# Nanobody edits against a Solanoideae Agenet domain-containing protein

Target, an Agenet domain-containing protein from Solanoideae (possibly a single domain of it): MAPIRVTEYNFEQRHQLRMVMISKAIKSIAFKKQQITKEFKKGDEVEVASQEYGFIGSYYKATIVSSTGLYHYRVNYNTLLTDDKSAPLEEVVTAAEVRPVPPDQHEIISENYFRLYDMVDVYANDGWWFGFISGKVGQEYYVYFPTTGDNIAYPSDVLRFHQEWSNGKWIFLPRQGRIFDLH

Starting nanobody, numbered sequentially along the chain like the target: QVQLQESGGGLVQAGGSLRLSCAASGRTSSLIAVGWFRQAPGKEREFVTAIVRRGSTPNYADSVKGRFTISRDNAKNTAYLQMNSLKPEDTAVYYCAGTTSLRPNTLSAYSYWGQGTQVTVSS

A model of the two together, with the target as the first chain:
């Protein structure tokens, strides 16, 4: 059996990935209006869902330092540093960009293989990046990133199922892909 | 839509230091990383280092680890390459490059390129 090649799984060009998955990606990471679904307090561990161009679709862990103004928080990032690398980065973000840390998925992931088109986050560049399972080769899964256009293989231990935080609760989108061979 | 301009190249004695600058303009917020590549005469262009805008730890080619340091100043949209303990084999044209990809250490991931600046290390 020939391995699945990267070019064979460029779904943006071959399997309507552009039409279906890009549309879903835009809707699932879509315009963040000011949403105040939870009040965070100093010391809370959170994820920042950045709306900065180039980082839409990323989630970086941080700690709440304070509330600032009516709808803003000062956060201290766990993994991002200042330009001179002397200290953890702090910045003021909008409340709409802040969400709780998602629930632990260890049991779910350790018992299940990812399916084609599963929405996942990949741990890369010191944060989580939203993408779609686009293939599998050996023990690695290809992930298509709609915000960067990348299609890259990763081992399962840097993947998590993607969850959306909406109106005070975590939402999984329905799975629709096929199961890969599990031998 | 992103323009990159290198500066700081020149001639230096072995064991010396140089600092290269890469000024970015245009839609710089679209970049995930800025990288440095080099091309010696008769050789392929090779990765030197890159810095991710929202990353903590730069990656370095083995040949430059411990001698070269990448940094950035986000307020000036500028990345820097500090080159210490220079060797004749570091002689090359150095290119600044920009990428929107999550693969900042891969040459083919880079879409925006500066014109290059010559670094010559004499023995």
């Amino acid at each position: 059996m020939a391995p699945i090649r990267v070019t064979e799984y460029n779904f943006e060009q071959r399997h309507q990935l552009r039409m279906v998955m890009i549309s879903k990606a835009i809707k699932s990471i879509a315009f963040k209006k000011q949403q105040i679904t939870k009040e965070f307090k100093k010391g809370d561990e959170v994820e920042v869902a950045s709306q900065e161009y180039g980082f839409i679709g990323s989630y970086y862990k941080a700690t709440i330092v304070s509330s600032t103004g009516l709808y803003h928080y000062r956060v201290n990032y766990n993994t991002l540093l200042t330009d001179d690398k002397s200290a953890p980065l702090e910045e003021v973000v909008t409340a709409a960009e802040v969400r709780p840390v998602p629930p632990d998925q260890h049991e779910i992931i350790s018992e299940n293989y990812f399916r084609l088109y599963d929405m996942v986050d990949v741990y890369a560049n010191d944060g989580w990046w939203f993408g779609f399972i686009s293939g599998k080769v050996g023990q690695e899964y290809y992930v298509y990133f709609p915000t960067t256009g990348d299609n890259i293989a990763y081992p399962s231990d840097v993947l998590r199922f993607h969850q959306e935080w909406s109106n005070g609760k975590w939402i999984f989108l329905p799975r629709q892909g096929r199961i890969f061979d599990l031998h | 839509q992103v323009q990159l301009q290198e500066s700081g190249g020149g001639l230096v004695q072995a064991g010396g230091s140089l600092r290269l600058s890469c000024a970015a303009s245009g839609r710089t917020s679209s970049l995930i990383a800025v990288g440095w590549f080099r091309q010696a005469p008769g050789k392929e262009r090779e990765f030197v280092t890159a810095i991710v805008r929202r990353g903590s730890t730069p990656n370095y080619a083995d040949s430059v680890k411990g001698r070269f340091t990448i940094s950035r100043d986000n307020a000036k949209n500028t990345a820097y390459l500090q080159m210490n303990s220079l060797k004749p084999e570091d002689t090359a044209v150095y290119y600044c490059a920009g990428t929107t990809s999550l693969r900042p250490n891969t040459l083919s991931a880079y879409s925006y390129w500066g014109q290059g600046t010559q670094v010559t290390v004499s023995s």

All structures and effects on binding here were computed, not measured, and reflect how a structure prediction model judged each interface.

## L102→Y

The first candidate, L102→Y in CDR3, was far inferior to the starting design by the score. The binder's leucine had packed against target W129 and F145, while its backbone hydrogen-bonded to target D150. With tyrosine, the complex could not be modelled reliably. A larger, rigid ring with a polar tip may fit poorly against these aromatic residues.

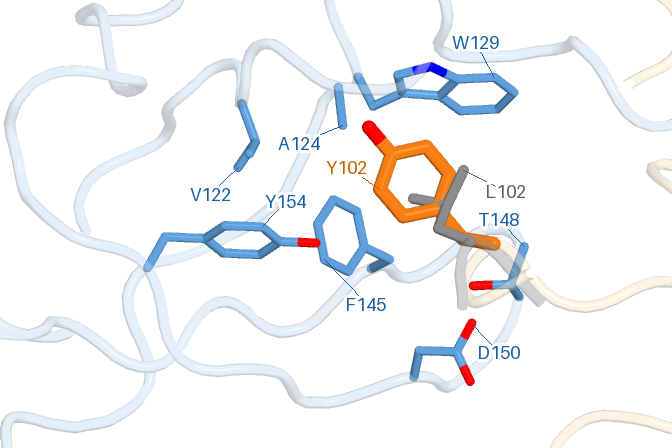
L102→Y near target W129, F145 and D150, with the old side chain gray, the new one orange and target residues blue. Here and below, any dashes link polar atoms that lie close in one sampled model; some don't hold up in repeat predictions, and the text doesn't count them.

## R54→W/G55→S/S56→N

The CDR2 edits R54→W/G55→S/S56→N were strongly disfavored by the calculation. Binder R54 had formed salt bridges with target E52 and E91, hydrogen-bonded to Y77 and lain against F55 and L80. Binder G55 had made only glancing contact, while S56 had hydrogen-bonded to target D126 and the T79 backbone and rested on L81. No dependable binding mode remained. Losing the arginine's charge was a plausible cause, but the three edits could not be separated.

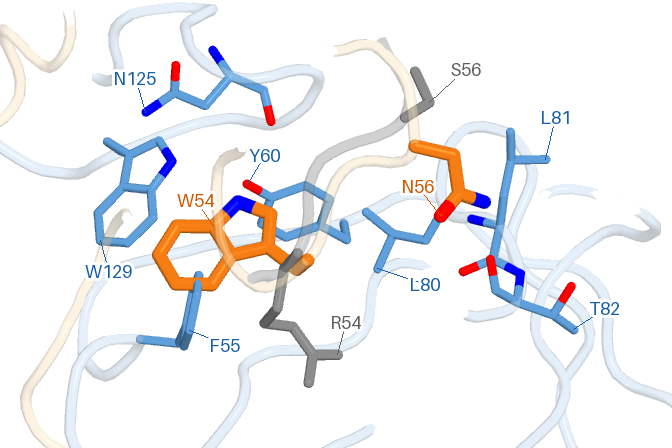
R54→W and S56→N laid onto the earlier design's pose, near target F55, L80, L81 and N125.

## S29→G/R54→G/G55→N

S29→G/R54→G/G55→N was predicted to impair binding severely. Binder S29, in CDR1, had only grazed target Y53 and G54, and binder G55 had brushed target L80, N125 and D126. The nanobody's placement became uncertain. Removing R54 and its salt bridges seemed the likeliest reason, although the other edits may have contributed.

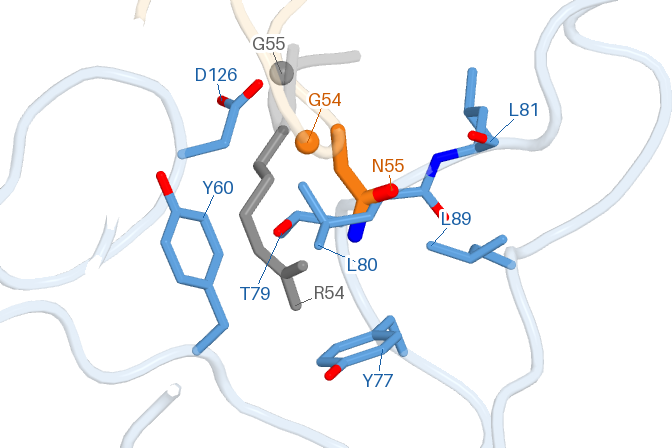
R54→G and G55→N laid onto the earlier design's pose, near target Y77, L80, L81 and D126.

## G55→V

On its own, G55→V in CDR2 was predicted to be deleterious. Unlike the glycine, valine packed against target N125, and its backbone hydrogen-bonded to K85. The surrounding contacts also changed. Binder I51 met target K85, and binder R54 gained a salt bridge with D83 and a backbone bond with L81, but lost Y77 and L80. Binder I32 left target W129. The branched side chain may have displaced the loop, costing more than its new contacts returned.

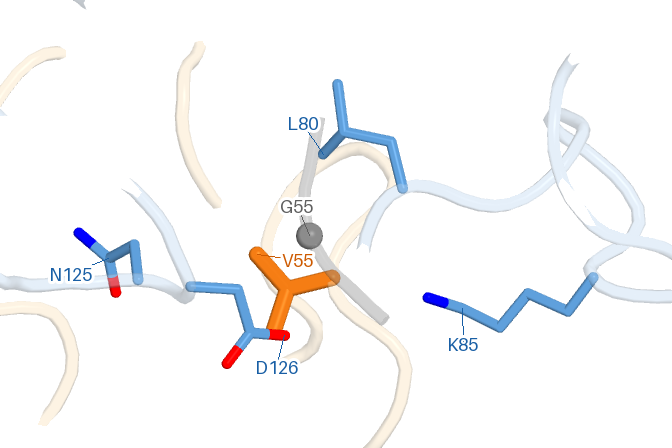
G55→V with target L80, K85, N125 and D126.

## V52→P

V52→P in CDR2 was predicted to improve binding and became the current lead. Valine had rested against target N125, whereas proline made no persistent contact. Binder R53 also lost its hydrogen bond to the target Y53 backbone, and binder P58 and I70 lost touch with target K85. These losses did not explain the gain. Proline restricts the backbone and might have helped shape the loop.

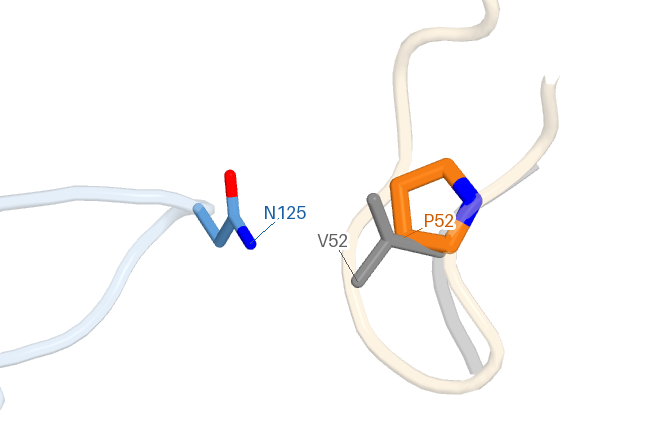
V52→P beside target N125.

## L102→M/R103→P/P104→T

The calculation heavily disfavored L102→M/R103→P/P104→T in CDR3. In the current lead, binder L102 had sat against target W129 and F145, R103 had paired with D150 and packed on I152, and P104 had made no lasting contact. The candidate had no reliable docked arrangement. Shifting the proline along by one position could have reshaped the loop, but that effect was not separable from the side-chain changes.

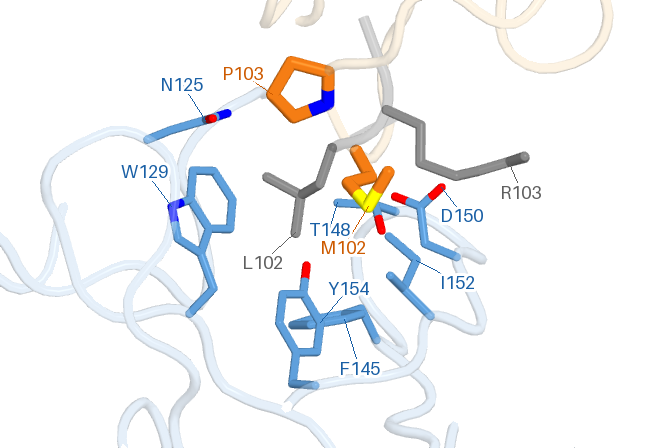
L102→M and R103→P laid onto the earlier design's pose, near target W129, F145, D150 and I152.

## R103→H

R103→H was predicted to be neutral, and the current lead was kept. Histidine preserved the packing against target I152 but gave up arginine's salt bridge with D150. This suggested that a positive charge mattered little at this CDR3 position.

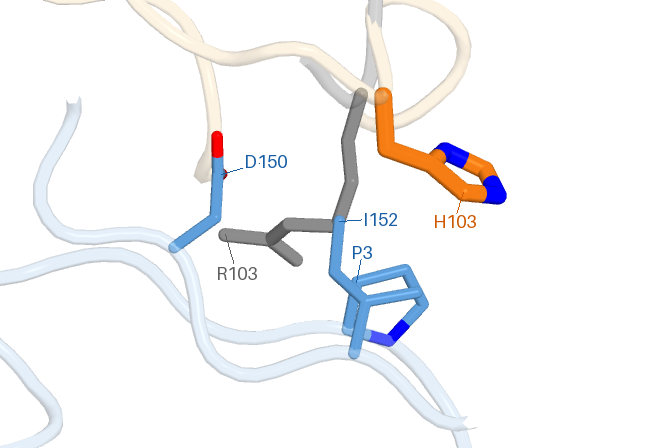
R103→H with target P3, D150 and I152.

## R53→F

By the score, R53→F in CDR2 was far inferior to the current lead. The arginine had formed a salt bridge with target E52 while lying against F55, both in one target loop. With phenylalanine, the model found no convincing pose. A ring might in principle stack on F55, but it cannot pair with a glutamate, so the charge was probably important.

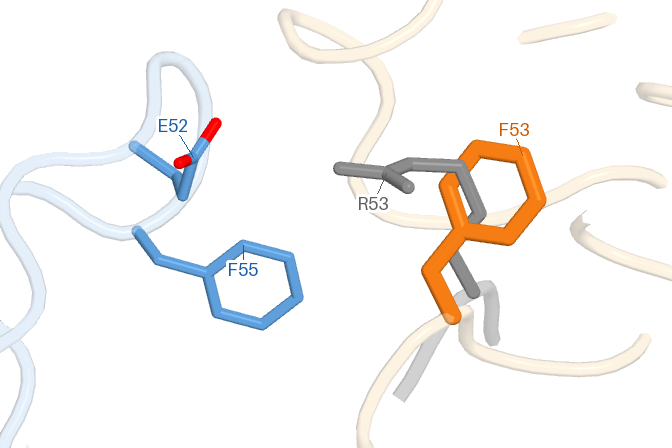
R53→F beside target E52 and F55.

## L31→I

The CDR1 edit L31→I left the score essentially unchanged and was not carried forward. Leucine and isoleucine both only skimmed target F55. Exchanging similar hydrophobic side chains at the rim of the interface apparently changed little.

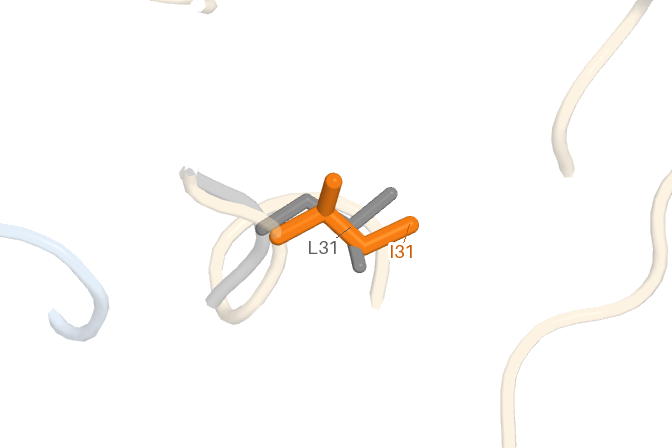
L31→I, with no target residue close enough to be drawn.

## L102→M

L102→M alone was predicted to impair binding. Methionine kept the leucine's packing against target W129 and F145 and the backbone hydrogen bond to D150, and added packing against T148 and D150. The contacts therefore did not account for the decline. Taken with the tyrosine result, it suggested that compact, branched leucine suited this spot better than a longer or bulkier side chain.

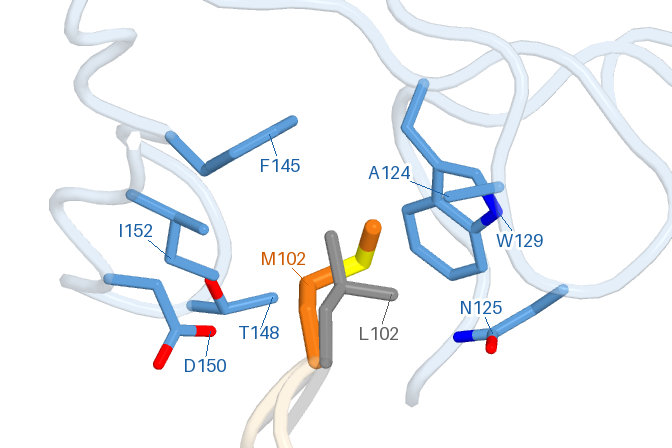
L102→M among target W129, F145, T148 and D150.

## R54→S

R54→S was predicted to be highly deleterious. Serine is uncharged and too short to reproduce the arginine's salt bridges with target E52 and E91 or its packing along F55 and L80. The nanobody no longer had a well-defined position on the target. This single edit supported the reading of R54 as an anchor.

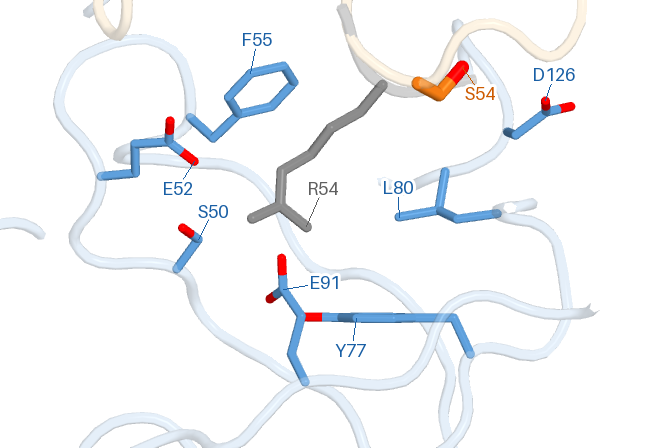
R54→S laid onto the earlier design's pose, near target E52, F55, Y77, L80 and E91.

## S56→G

The calculation favored S56→G in CDR2, which joined V52→P in the current lead. Glycine kept the backbone hydrogen bond to target D126 but lost serine's other bond to that residue and its packing on L81. Binder R54 also lost its hydrogen bond to target Y77. Since contacts only disappeared, they offered no direct explanation. Glycine may have let the loop turn with less strain.

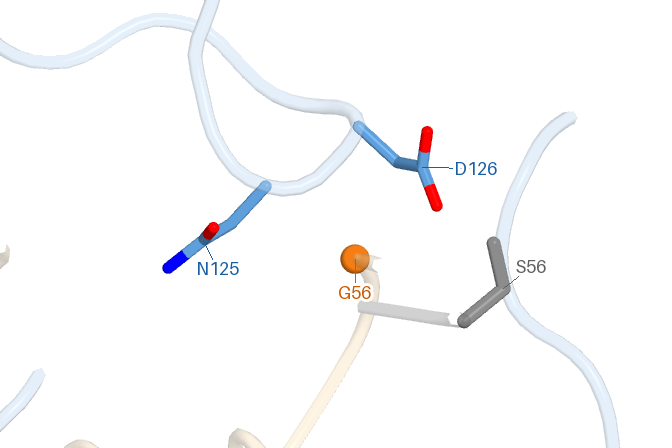
S56→G near target N125 and D126, with the old binder laid onto the new pose.

## R103→L

R103→L was neither favored nor disfavored, so the current lead stayed in place. The arginine, by now without its salt bridge, had simply packed against target I152. Leucine did the same and also reached target P3, while the backbone of binder R54 gained a hydrogen bond to target N125. As with histidine, the position appeared tolerant of a side chain that still covered I152.

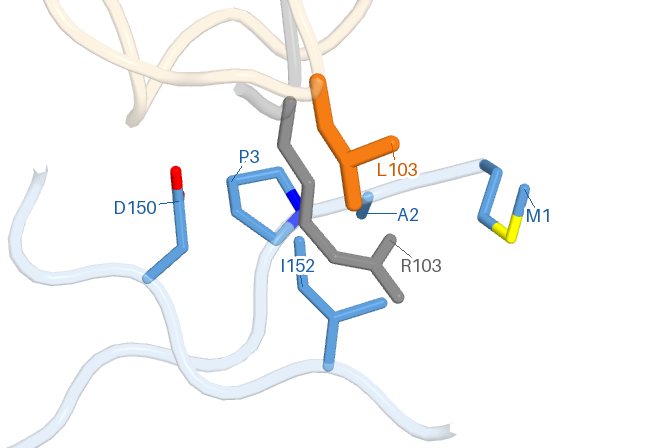
R103→L with target P3, D150 and I152.

## R54→G

A large loss of binding was predicted for R54→G. Without a side chain, this position could neither pair with target E52 and E91 nor lie along F55 and L80, and no trustworthy pose emerged. The result matched the serine candidate and suggested that this edit alone could have accounted for the earlier S29→G/R54→G/G55→N outcome.

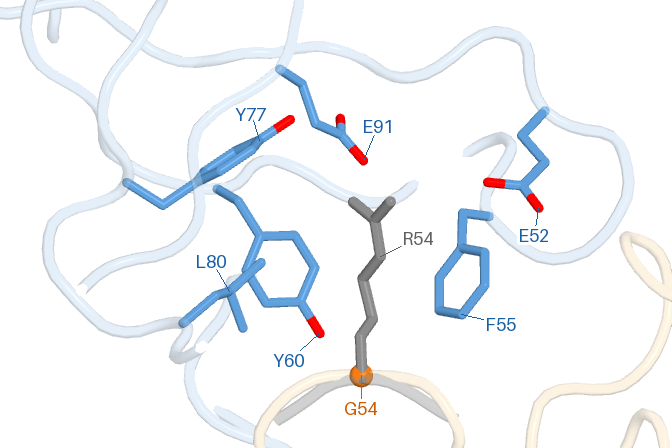
R54→G laid onto the earlier design's pose, near target E52, F55, L80 and E91.

## R103→L/T106→V/S108→G

The CDR3 combination R103→L/T106→V/S108→G was much inferior by the score. Binder L103 packed against target P3 and R5 as well as I152, while positions 106 and 108 made no sustained contact before or after. In CDR2, binder R54 gained a hydrogen bond to target S50 but left L80, P58 regained K85, and G56 lost its backbone bond to D126. Because R103→L alone had been neutral, the other edits or their combination with it probably acted indirectly, perhaps through loop shape.

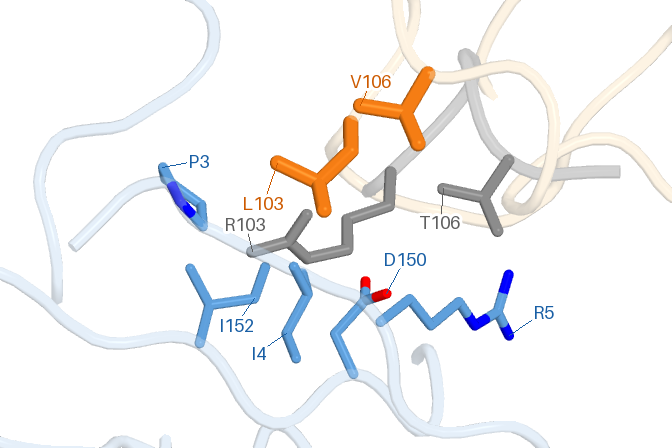
R103→L and T106→V, with target P3, I4, R5, D150 and I152.

## P52→V/R103→L/S108→G

P52→V/R103→L/S108→G was predicted to be beneficial and became the current lead. The nanobody shifted on the target. Where proline had grazed target N125, the restored valine packed against F55. Binder L103 lay against target I4 and I152, and G108 remained out of steady contact.

Binder S29 replaced R27 against target Y53 and lost its backbone bond to target G54. Binder I32 met target F55, I51 met K85, and framework D73 no longer sat close to the like-charged target D83. Better packing and less repulsion may explain the gain, but no single edit could be credited. The contrast with the previous candidate cast suspicion on T106→V, although position 52 also differed.

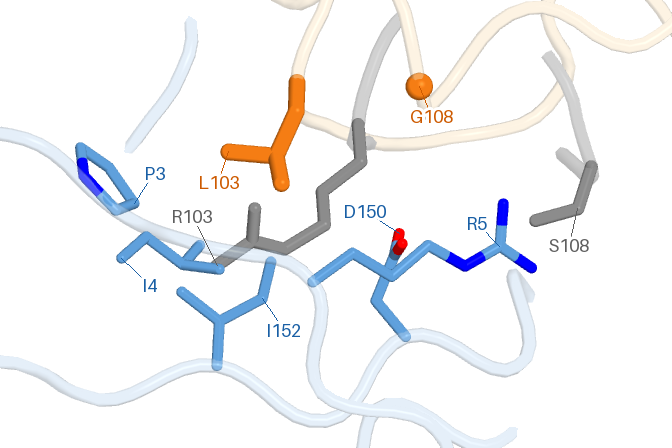
R103→L and S108→G, with target P3, I4, R5, D150 and I152.

## S101→F

S101→F in CDR3 was strongly disfavored by the calculation. The binder's serine had hydrogen-bonded to target D150, and with phenylalanine the complex could not be placed with confidence. The ring offers no hydroxyl to the aspartate and may also have been too bulky beside binder L102.

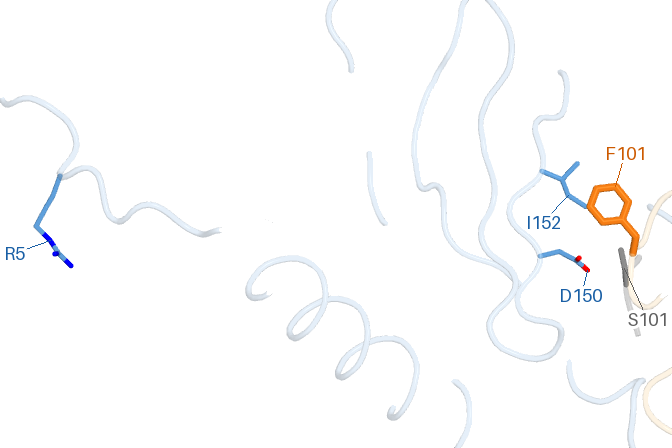
S101→F near target R5, D150 and I152.

## The final design

The best design overall came from the P52→V/R103→L/S108→G candidate. It differed from the start by S56→G/R103→L/S108→G, as position 52 had returned to valine. It was far superior to the starting design by the score, and its interface was predicted with confidence.

Final sequence: QVQLQESGGGLVQAGGSLRLSCAASGRTSSLIAVGWFRQAPGKEREFVTAIVRRGGTPNYADSVKGRFTISRDNAKNTAYLQMNSLKPEDTAVYYCAGTTSLLPNTLGAYSYWGQGTQVTVSS

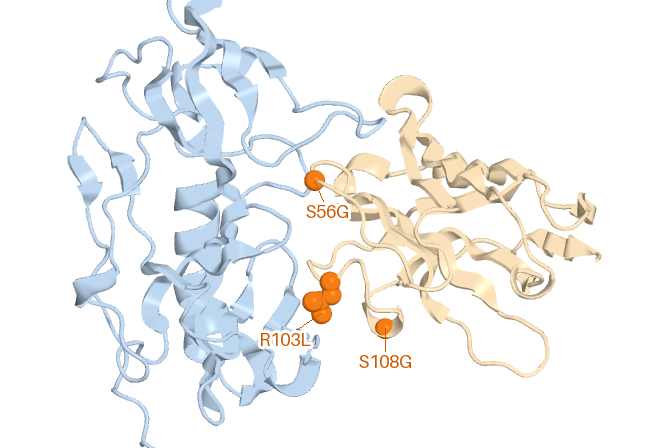
The whole final complex, with the target pale blue, the binder pale orange and side chains that differ from the start as orange spheres.

## What this target wants from a binder

The predictions favored long, positively charged side chains at binder positions 53 and 54. In the final model, R53 paired with target E52, R54 paired with E91 and hydrogen-bonded to Y77, and both packed against F55. Every candidate that replaced either arginine was strongly disfavored. Glycine was preferred to valine at binder position 55 and to serine at 56, where the backbone bonded to target L81, K85 and D126. Around this core, binder I32 and V52 covered target F55, I51 and P58 met K85, and framework R72 and N74 engaged D83, although most of these positions went untested.

In CDR3, the calculation favored a small hydrogen-bonding side chain at position 101 for target D150, and leucine at 102 against target W129 and F145. Position 103 tolerated arginine, histidine or leucine, each resting on target I152.

The predictions argued against removing either CDR2 arginine, adding bulk at binder position 55, placing aromatic rings at 101 or 102, or using methionine at 102. They also called for caution with combined CDR3 edits that move a proline or alter T106. Extra contacts alone did not make a design better, and the favored designs all kept the two arginines together with S101 and L102.